# Mutating a nanobody against a barstar family protein

The target was a barstar family protein from Pseudomonadota: MIDAIEAKGIAEECRRSGWLVIVLSEKIASKNQFFDAVRDNCPLDPPLQSNRSWDALADSLWSGLDEVDNERIVIFWPDSDRMVAAEPDAYAIATDIFEDLCASLADSNVTASRAKILLVFKIKN

The starting nanobody, numbered sequentially rather than by an antibody scheme, was: ELQLVESGGGLVQAGGSLTVSCAASGFPSNTILMHWSRQAPGKERELVATIFGDGGIYYADTVKGRFTISRDNAKNTLYLQMNSLKPEDTAMYYCARLTDGPFGELYWGQGTQVTVSG

Predicted starting complex, target first:
Amino acid sequence: MIDAIEAKGIAEECRRSGWLVIVLSEKIASKNQFFDAVRDNCPLDPPLQSNRSWDALADSLWSGLDEVDNERIVIFWPDSDRMVAAEPDAYAIATDIFEDLCASLADSNVTASRAKILLVFKIKN
Amino acid sequence: ELQLVESGGGLVQAGGSLTVSCAASGFPSNTILMHWSRQAPGKERELVATIFGDGGIYYADTVKGRFTISRDNAKNTLYLQMNSLKPEDTAMYYCARLTDGPFGELYWGQGTQVTVSG
């Protein structure tokens, strides 16, 4: 987990270096809010039609990230402590999805494009 | 086993120059992100300079044109060359590196003091 000062510096550097920079919505505390934040901020293929299926979110996000031209992607997850406190089981699933995405996008045998680096930062406030 | 050790701090006159360094142990030499931050007495920590694994560099507006970040991968060492030093540059200087893991975290050194008099 990093602080807001670190996050701002990293994000600015990543933008200048041609990374795709994704900043999730602030104050995510629930599964529903996490789905809305992903829908609002991430490339998705296909678009999410509901906030119910974690598998649909994982598949849609994987495809969306694989399809962008960027080989380096960073996601900032603000105030993740809110979600771990309010809905720890949903937080664990969301965390596992990001871990799996980092691993699968790095595997050139799985991606439709070149292997990619995905970094995910949890921001503390 | 992870360790970052800053060195090269000291007392310097305004207008002078100083280089601080940060030797790393247990980190890969190709760390994706490395940076210098500083904290002056009574102030919040401030990002000073960042060097990215692909060569991208960022400087805070307060140091642009005066400070240079660089690295020596063979020595696994990060540098900050500070020129045209001002009393306002007086601070504890910290290096940081991105750690391995599923989520990004920064590992911090203990710091080296830079004091600019005059």

However plausible they seem, all the structures and binding effects described here were computed, not measured.

## Step 1: p.Phe52Val and p.Glu105Leu

In the starting nanobody, the first parent, Phe52 of CDR2 rested against the target's Glu13, Cys14 and Trp19, while Glu105 of CDR3 hydrogen-bonded to the backbone of target Met1. With valine and leucine in their places, the design ranked far worse and was dropped. No reliable binding pose emerged. Valine may have been too short to replace the ring, but either mutation could have been responsible.

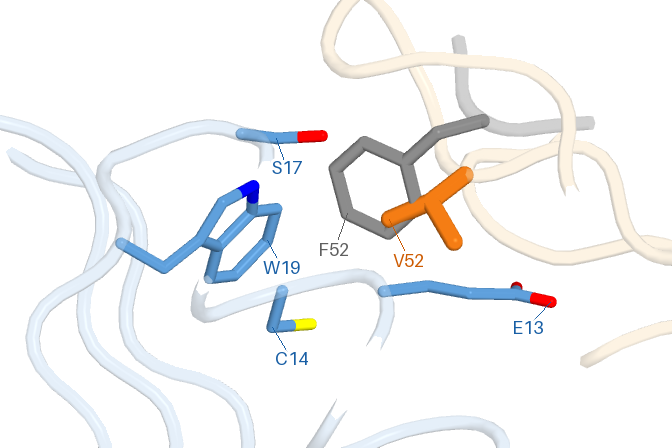
The p.Phe52Val site, with the old side chain gray, the new one orange and target Glu13, Cys14, Ser17 and Trp19 blue. The close-ups each come from a single predicted structure, whose polar contacts are dashed; some don't hold up in repeat predictions, and the text doesn't count them.

## Step 2: p.Asp54Glu and p.Tyr58Glu

Two CDR2 residues became glutamate. Asp54 had only grazed target Ser17 and Arg72, whereas Tyr58 lay along target Glu12, Glu13 and Arg16, its backbone hydrogen-bonded to Glu13. The pair was predicted to improve binding, and this design became the parent.

Glu54 formed a salt bridge with target Arg72, plausibly thanks to its extra methylene. Glu58 touched target Glu13, Arg16 and Ser17 and hydrogen-bonded to the Ser17 backbone. Nearby, the binder's Phe52 also reached Ser17, while its Thr50 lost packing against Glu13. Either glutamate could have supplied the gain.

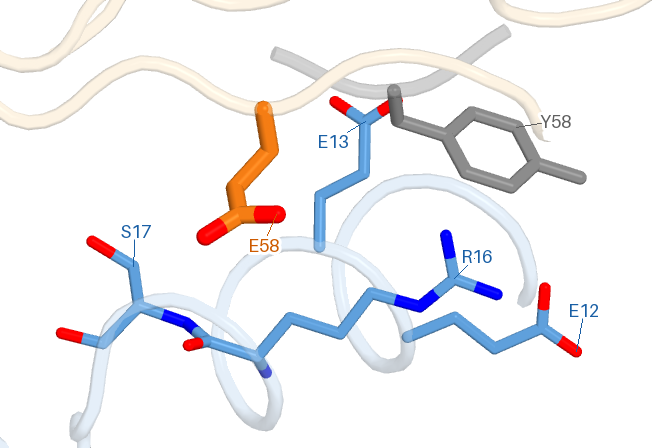
The p.Tyr58Glu mutation beside target Glu12, Glu13, Arg16 and Ser17.

## Step 3: p.Phe103His

Phe103 of CDR3 sat between a target helix (Thr95, Phe98, Glu99) and strand (Val120, Lys122). Histidine here was predicted to weaken binding greatly, so the parent stood. The variant could not be placed on the target with confidence. This largely nonpolar site probably needed a hydrophobic side chain, which the polar imidazole ring could not provide.

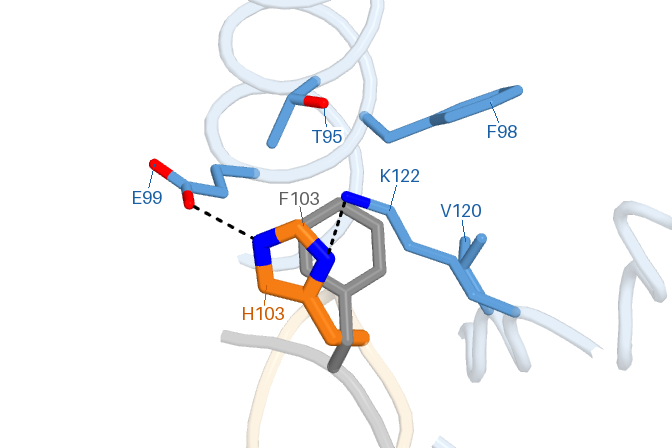
The p.Phe103His mutation among target Thr95, Phe98, Glu99, Val120 and Lys122.

## Step 4: p.Phe52Pro

Proline replaced Phe52, which in this parent covered target Glu13, Cys14, Ser17 and Trp19. The variant ranked far worse and was discarded. It had no dependable pose, but losing the broad ring and constraining the CDR2 backbone were both likely costs.

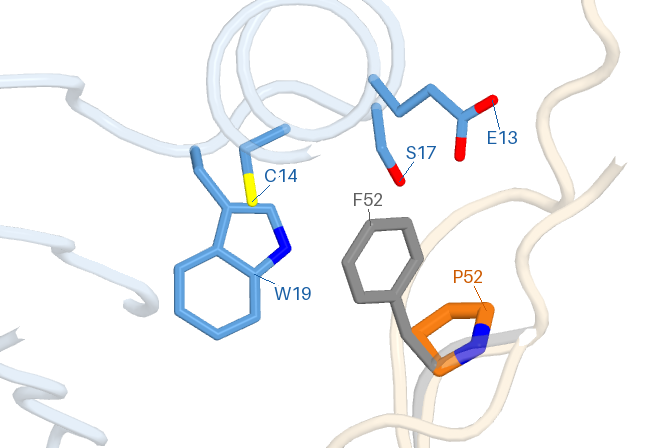
The p.Phe52Pro variant laid onto the parent's pose, with target Glu13, Cys14, Ser17 and Trp19.

## Step 5: p.Glu58Asp and p.Phe103Glu

Glu58, next to target Glu13, Arg16 and Ser17, was shortened to aspartate, and Phe103, between the target helix and strand, became glutamate. The modelled interface deteriorated severely, leaving no credible pose, and neither mutation was kept. A carboxylate beside target Phe98 and the acidic Glu99 was a likely liability, although the aspartate may have contributed.

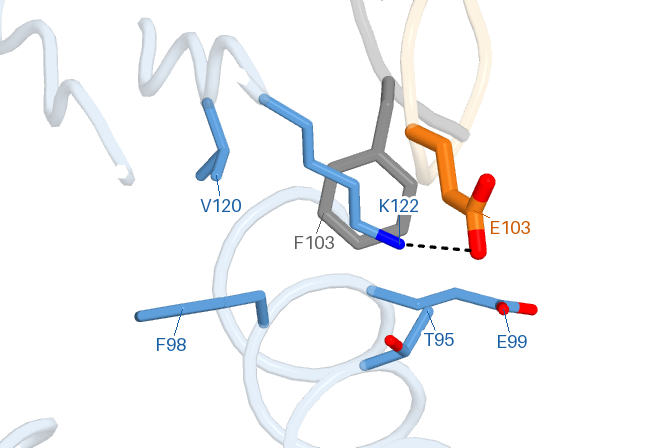
The p.Phe103Glu mutation with target Thr95, Phe98, Glu99, Val120 and Lys122.

## Step 6: p.Leu33Ile

Leu33 of CDR1, which only brushed target Ile10, was exchanged for its isomer. This was predicted to strengthen binding and was carried forward. Ile33 lay against Leu119 and Phe121 on the target strand. With size and hydrophobicity essentially unchanged, the benefit probably came from shape, branching nearer the backbone being a better fit for this nonpolar surface.

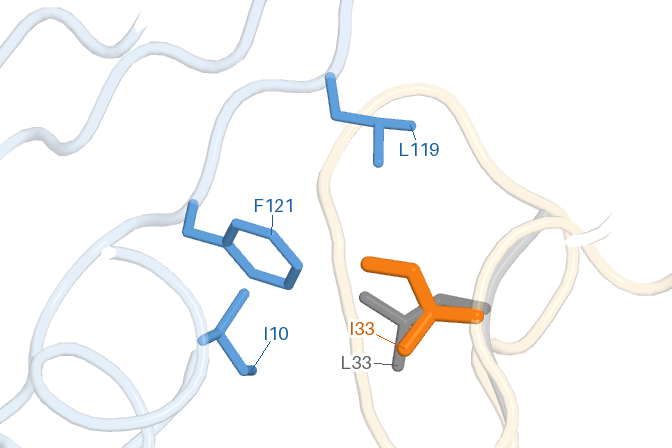
The p.Leu33Ile mutation near target Ile10, Leu119 and Phe121.

## Step 7: p.Glu58Phe and p.Phe103Leu

Phenylalanine replaced Glu58, the hydrogen-bond partner of the target's Ser17 backbone, and leucine replaced Phe103, which touched target Thr95, Phe98, Val120 and Lys122. Together they were predicted to impair binding severely, and the parent was retained.

Phe58 still met target Arg16 and Ser17 but lacked the hydrogen bond, and Leu103 contacted target Phe98, Glu99 and Val120. The binder also lost its Asp61 salt bridge to Arg16 and its Glu105 hydrogen bond to Met1. These polar losses may have mattered, though this step could not separate the two mutations.

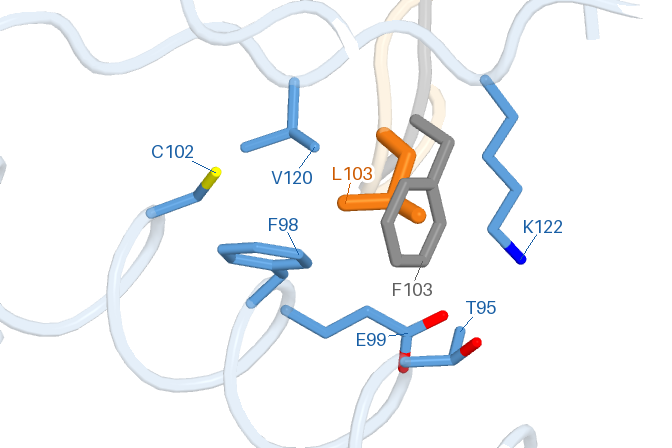
The p.Phe103Leu mutation amid target Thr95, Phe98, Glu99, Val120 and Lys122.

## Step 8: p.Pro102Gly and p.Gly104Pro

Proline and glycine traded places in CDR3, where Pro102 had touched target Glu99 and Gly104 had shared a backbone hydrogen bond with target Val120. The swap ranked worse and was not adopted. Gly102 took over the bond to Val120, while Pro104 leaned on target Leu119 and Phe121, and binder Leu98 lost contact with Leu119. Proline has no amide hydrogen to donate, so the loop may have settled for a less favorable arrangement.

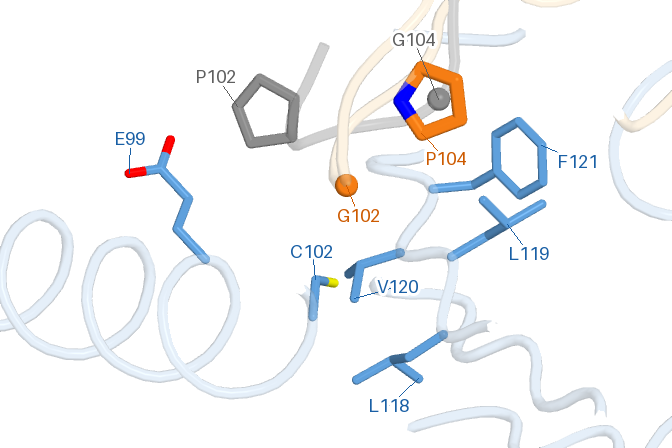
The p.Pro102Gly and p.Gly104Pro mutations alongside target Glu99, Leu119, Val120 and Phe121.

## Step 9: p.Phe52Met and p.Phe103Lys

Two rings were removed: Phe52, over target Glu13, Cys14, Ser17 and Trp19, and Phe103, against target Phe98, Val120 and their neighbors. With methionine and lysine instead, the modelled interface deteriorated sharply, and the parent stayed.

Met52 touched target Ile10, Cys14 and Trp19. Lys103 formed salt bridges with target Asp96 and Glu99 but left Phe98 and Val120, and the bridge from binder Glu54 to target Arg72 disappeared. The new charge pairs apparently could not repay what the two mutations had cost.

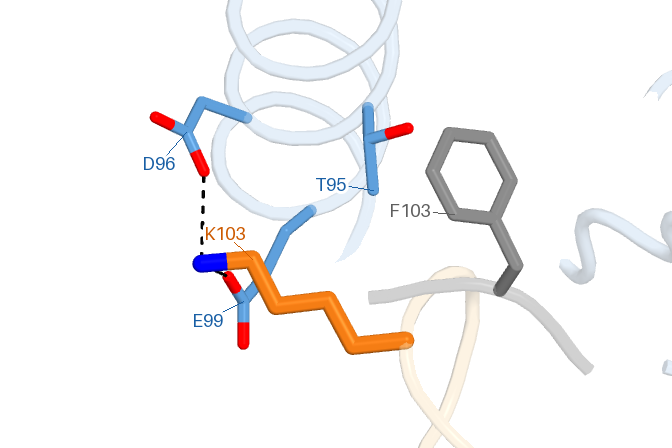
The p.Phe103Lys mutation with target Thr95, Asp96 and Glu99, the parent laid onto the new pose.

## Step 10: p.Glu54Asp and p.Phe103Leu

Glu54, paired with target Arg72, reverted to aspartate, while Phe103, beside target Phe98 and Val120, became leucine. Predicted binding was essentially unchanged, and the parent was kept. Asp54 preserved the salt bridge, so the longer acid was not required for it. Leu103 contacted target Phe98, Glu99, Val120 and Lys122, suggesting that an aliphatic side chain could serve here and casting suspicion on Phe58 in step 7.

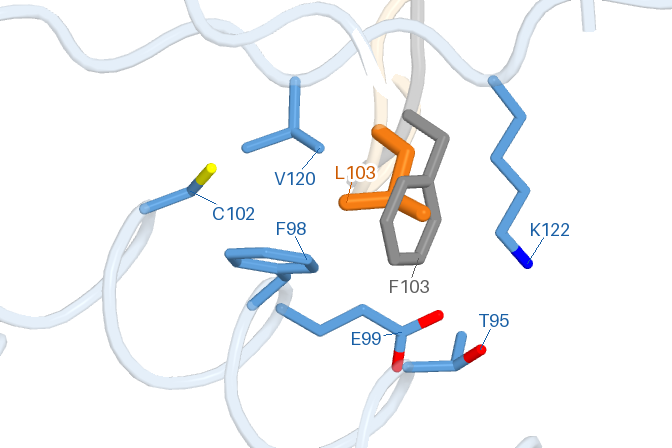
The p.Phe103Leu mutation facing target Thr95, Phe98, Glu99, Val120 and Lys122.

## Step 11: p.Gly53Phe and p.Phe103Leu

The same replacement of Phe103 was combined with phenylalanine at Gly53, a CDR2 residue without lasting target contact. This design ranked far worse and was set aside. Phe53 found no steady partner either, and Leu103 touched target Phe98, Glu99 and Lys122. The contacts did not explain so large a drop; perhaps CDR2 needed glycine's small size or backbone freedom.

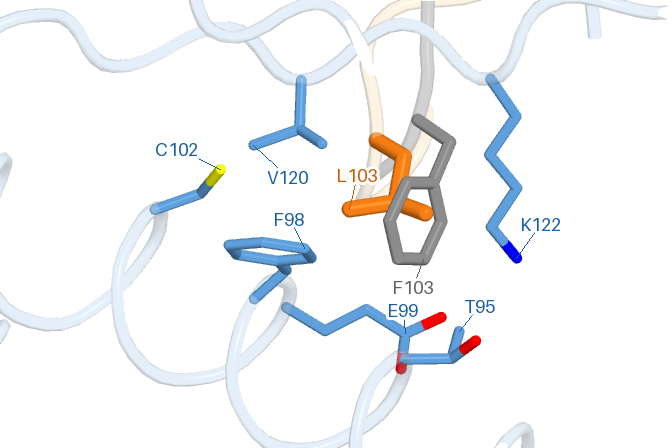
The p.Phe103Leu site with target Thr95, Phe98, Glu99, Val120 and Lys122.

## Step 12: p.Leu98Ile and p.Phe103Leu

The binder's Leu98, a CDR3 residue resting on target Leu119 and Phe121, became isoleucine, and leucine again replaced Phe103 between helix and strand. The combination was predicted to improve binding and became the parent.

Ile98 kept both strand contacts and added target Ile10. Leu103 touched target Phe98, Glu99 and Val120 and made a backbone hydrogen bond with the Val120 main chain. Elsewhere in the binder, Ile33 reached target Ile10 and Trp19, and His35 hydrogen-bonded to target Glu6, although Arg45, Thr50 and Glu58 lost polar interactions. Better nonpolar packing probably outweighed those losses, but neither mutation was tested alone.

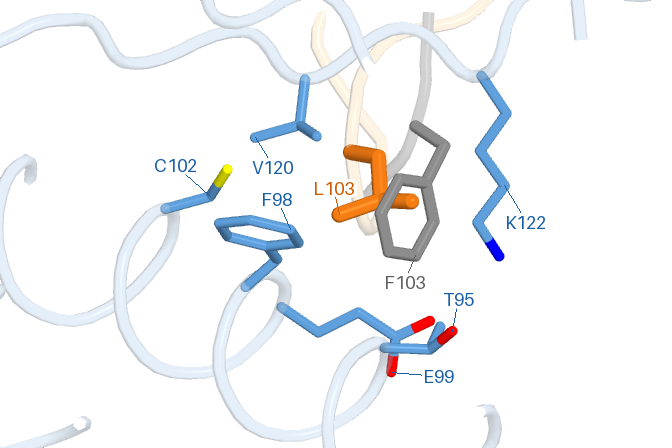
The p.Phe103Leu mutation against target Thr95, Phe98, Glu99, Val120 and Lys122.

## Step 13: p.Gly53Phe and p.Glu58Phe

Phenylalanines replaced Gly53, still without a steady partner, and Glu58, which now touched target Arg16 close to the like-charged Glu13. They were predicted to weaken binding greatly and were not retained. The pose shifted, with Phe53 meeting target Ile117 and Phe58 meeting Glu13. The binder's Ile32 and Ile33 both lost target Trp19, and Ile32 also lost Ile117, so the rings seemed to gain their contacts at CDR1's expense.

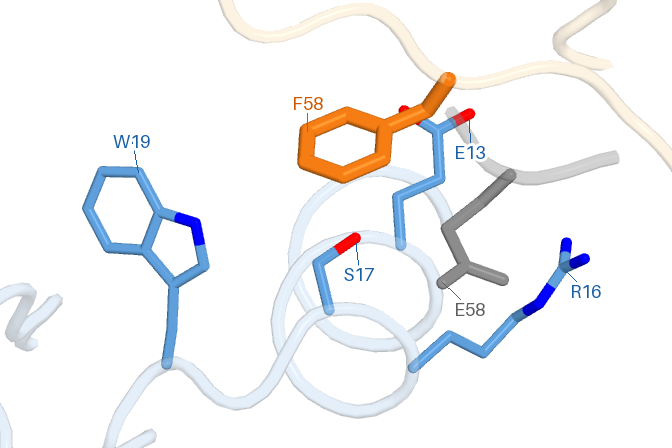
The p.Glu58Phe mutation near target Glu13, Arg16, Ser17 and Trp19.

## Step 14: p.Glu58Phe and p.Gly104Pro

Glu58, beside target Arg16, became phenylalanine, and proline replaced Gly104, which now only skimmed target Leu119, Val120 and Phe121. The modelled interface deteriorated badly, leaving the parent in place. Phe58 lay against target Glu13 and Arg16, and Pro104 against Phe121, but CDR1 again lost its hold on target Trp19 and Ile117. Any relief of charge repulsion at position 58 was apparently too small to compensate.

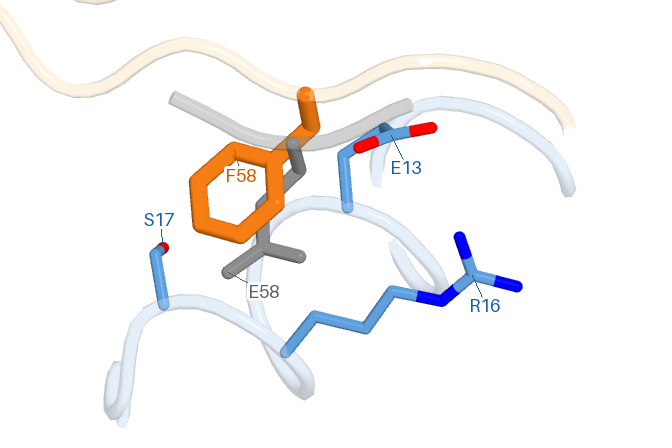
The p.Glu58Phe mutation beside target Glu13, Arg16 and Ser17.

## Step 15: p.Glu54Asp and p.Leu106Ala

Two side chains were shortened: Glu54, bridged to target Arg72, and Leu106 of CDR3, which covered target Ile2 and Glu6. The result ranked far worse and was rejected. Asp54 kept the bridge and touched target Ile117, whereas Ala106 traded its packing for a backbone hydrogen bond with target Met1. CDR1 exchanged target Trp19 and Ile117 for Phe121. Since aspartate had seemed tolerable in step 10, losing the leucine was the likelier cause, though it was not isolated.

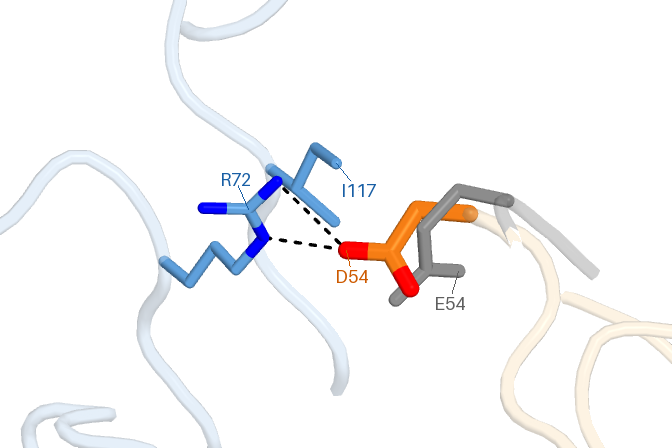
The p.Glu54Asp mutation with target Arg72 and Ile117, the parent laid onto the new pose.

## The design with p.Leu33Ile, p.Asp54Glu, p.Tyr58Glu, p.Leu98Ile and p.Phe103Leu

The best design came from step 12. It ranked far better than the starting nanobody, and its interface was predicted with confidence.

Its sequence was: ELQLVESGGGLVQAGGSLTVSCAASGFPSNTIIMHWSRQAPGKERELVATIFGEGGIEYADTVKGRFTISRDNAKNTLYLQMNSLKPEDTAMYYCARITDGPLGELYWGQGTQVTVSG

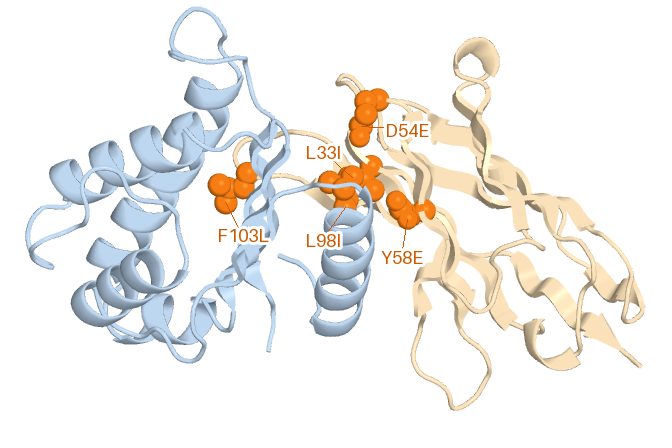
The whole final complex, with the target pale blue, the binder pale orange and the side chains that differ from the start as orange spheres.

## What the target wanted from a binder

The predictions favored closely fitted hydrophobic side chains over the target's Ile10, Trp19, Leu119 and Phe121, supplied by binder isoleucines 32, 33 and 98, with Phe52 alongside at target Cys14 and Trp19. Binder position 103 did best with leucine or phenylalanine against target Phe98 and Val120, accompanied by a CDR3 backbone hydrogen bond to Val120. At the margins, the favored design had Leu106 over target Ile2 and Glu6, an acid at 54 paired with target Arg72, and Glu58 beside target Arg16.

The clearest things to avoid in the binder, each tested alone, were proline at 52 and histidine at 103. Paired mutations argued less directly against a charge at 103, valine or methionine at 52, phenylalanine at 53 or 58, proline at 104 and alanine at 106. Overall, the predictions favored modest changes of shape in the nonpolar center, with charges left at its edge.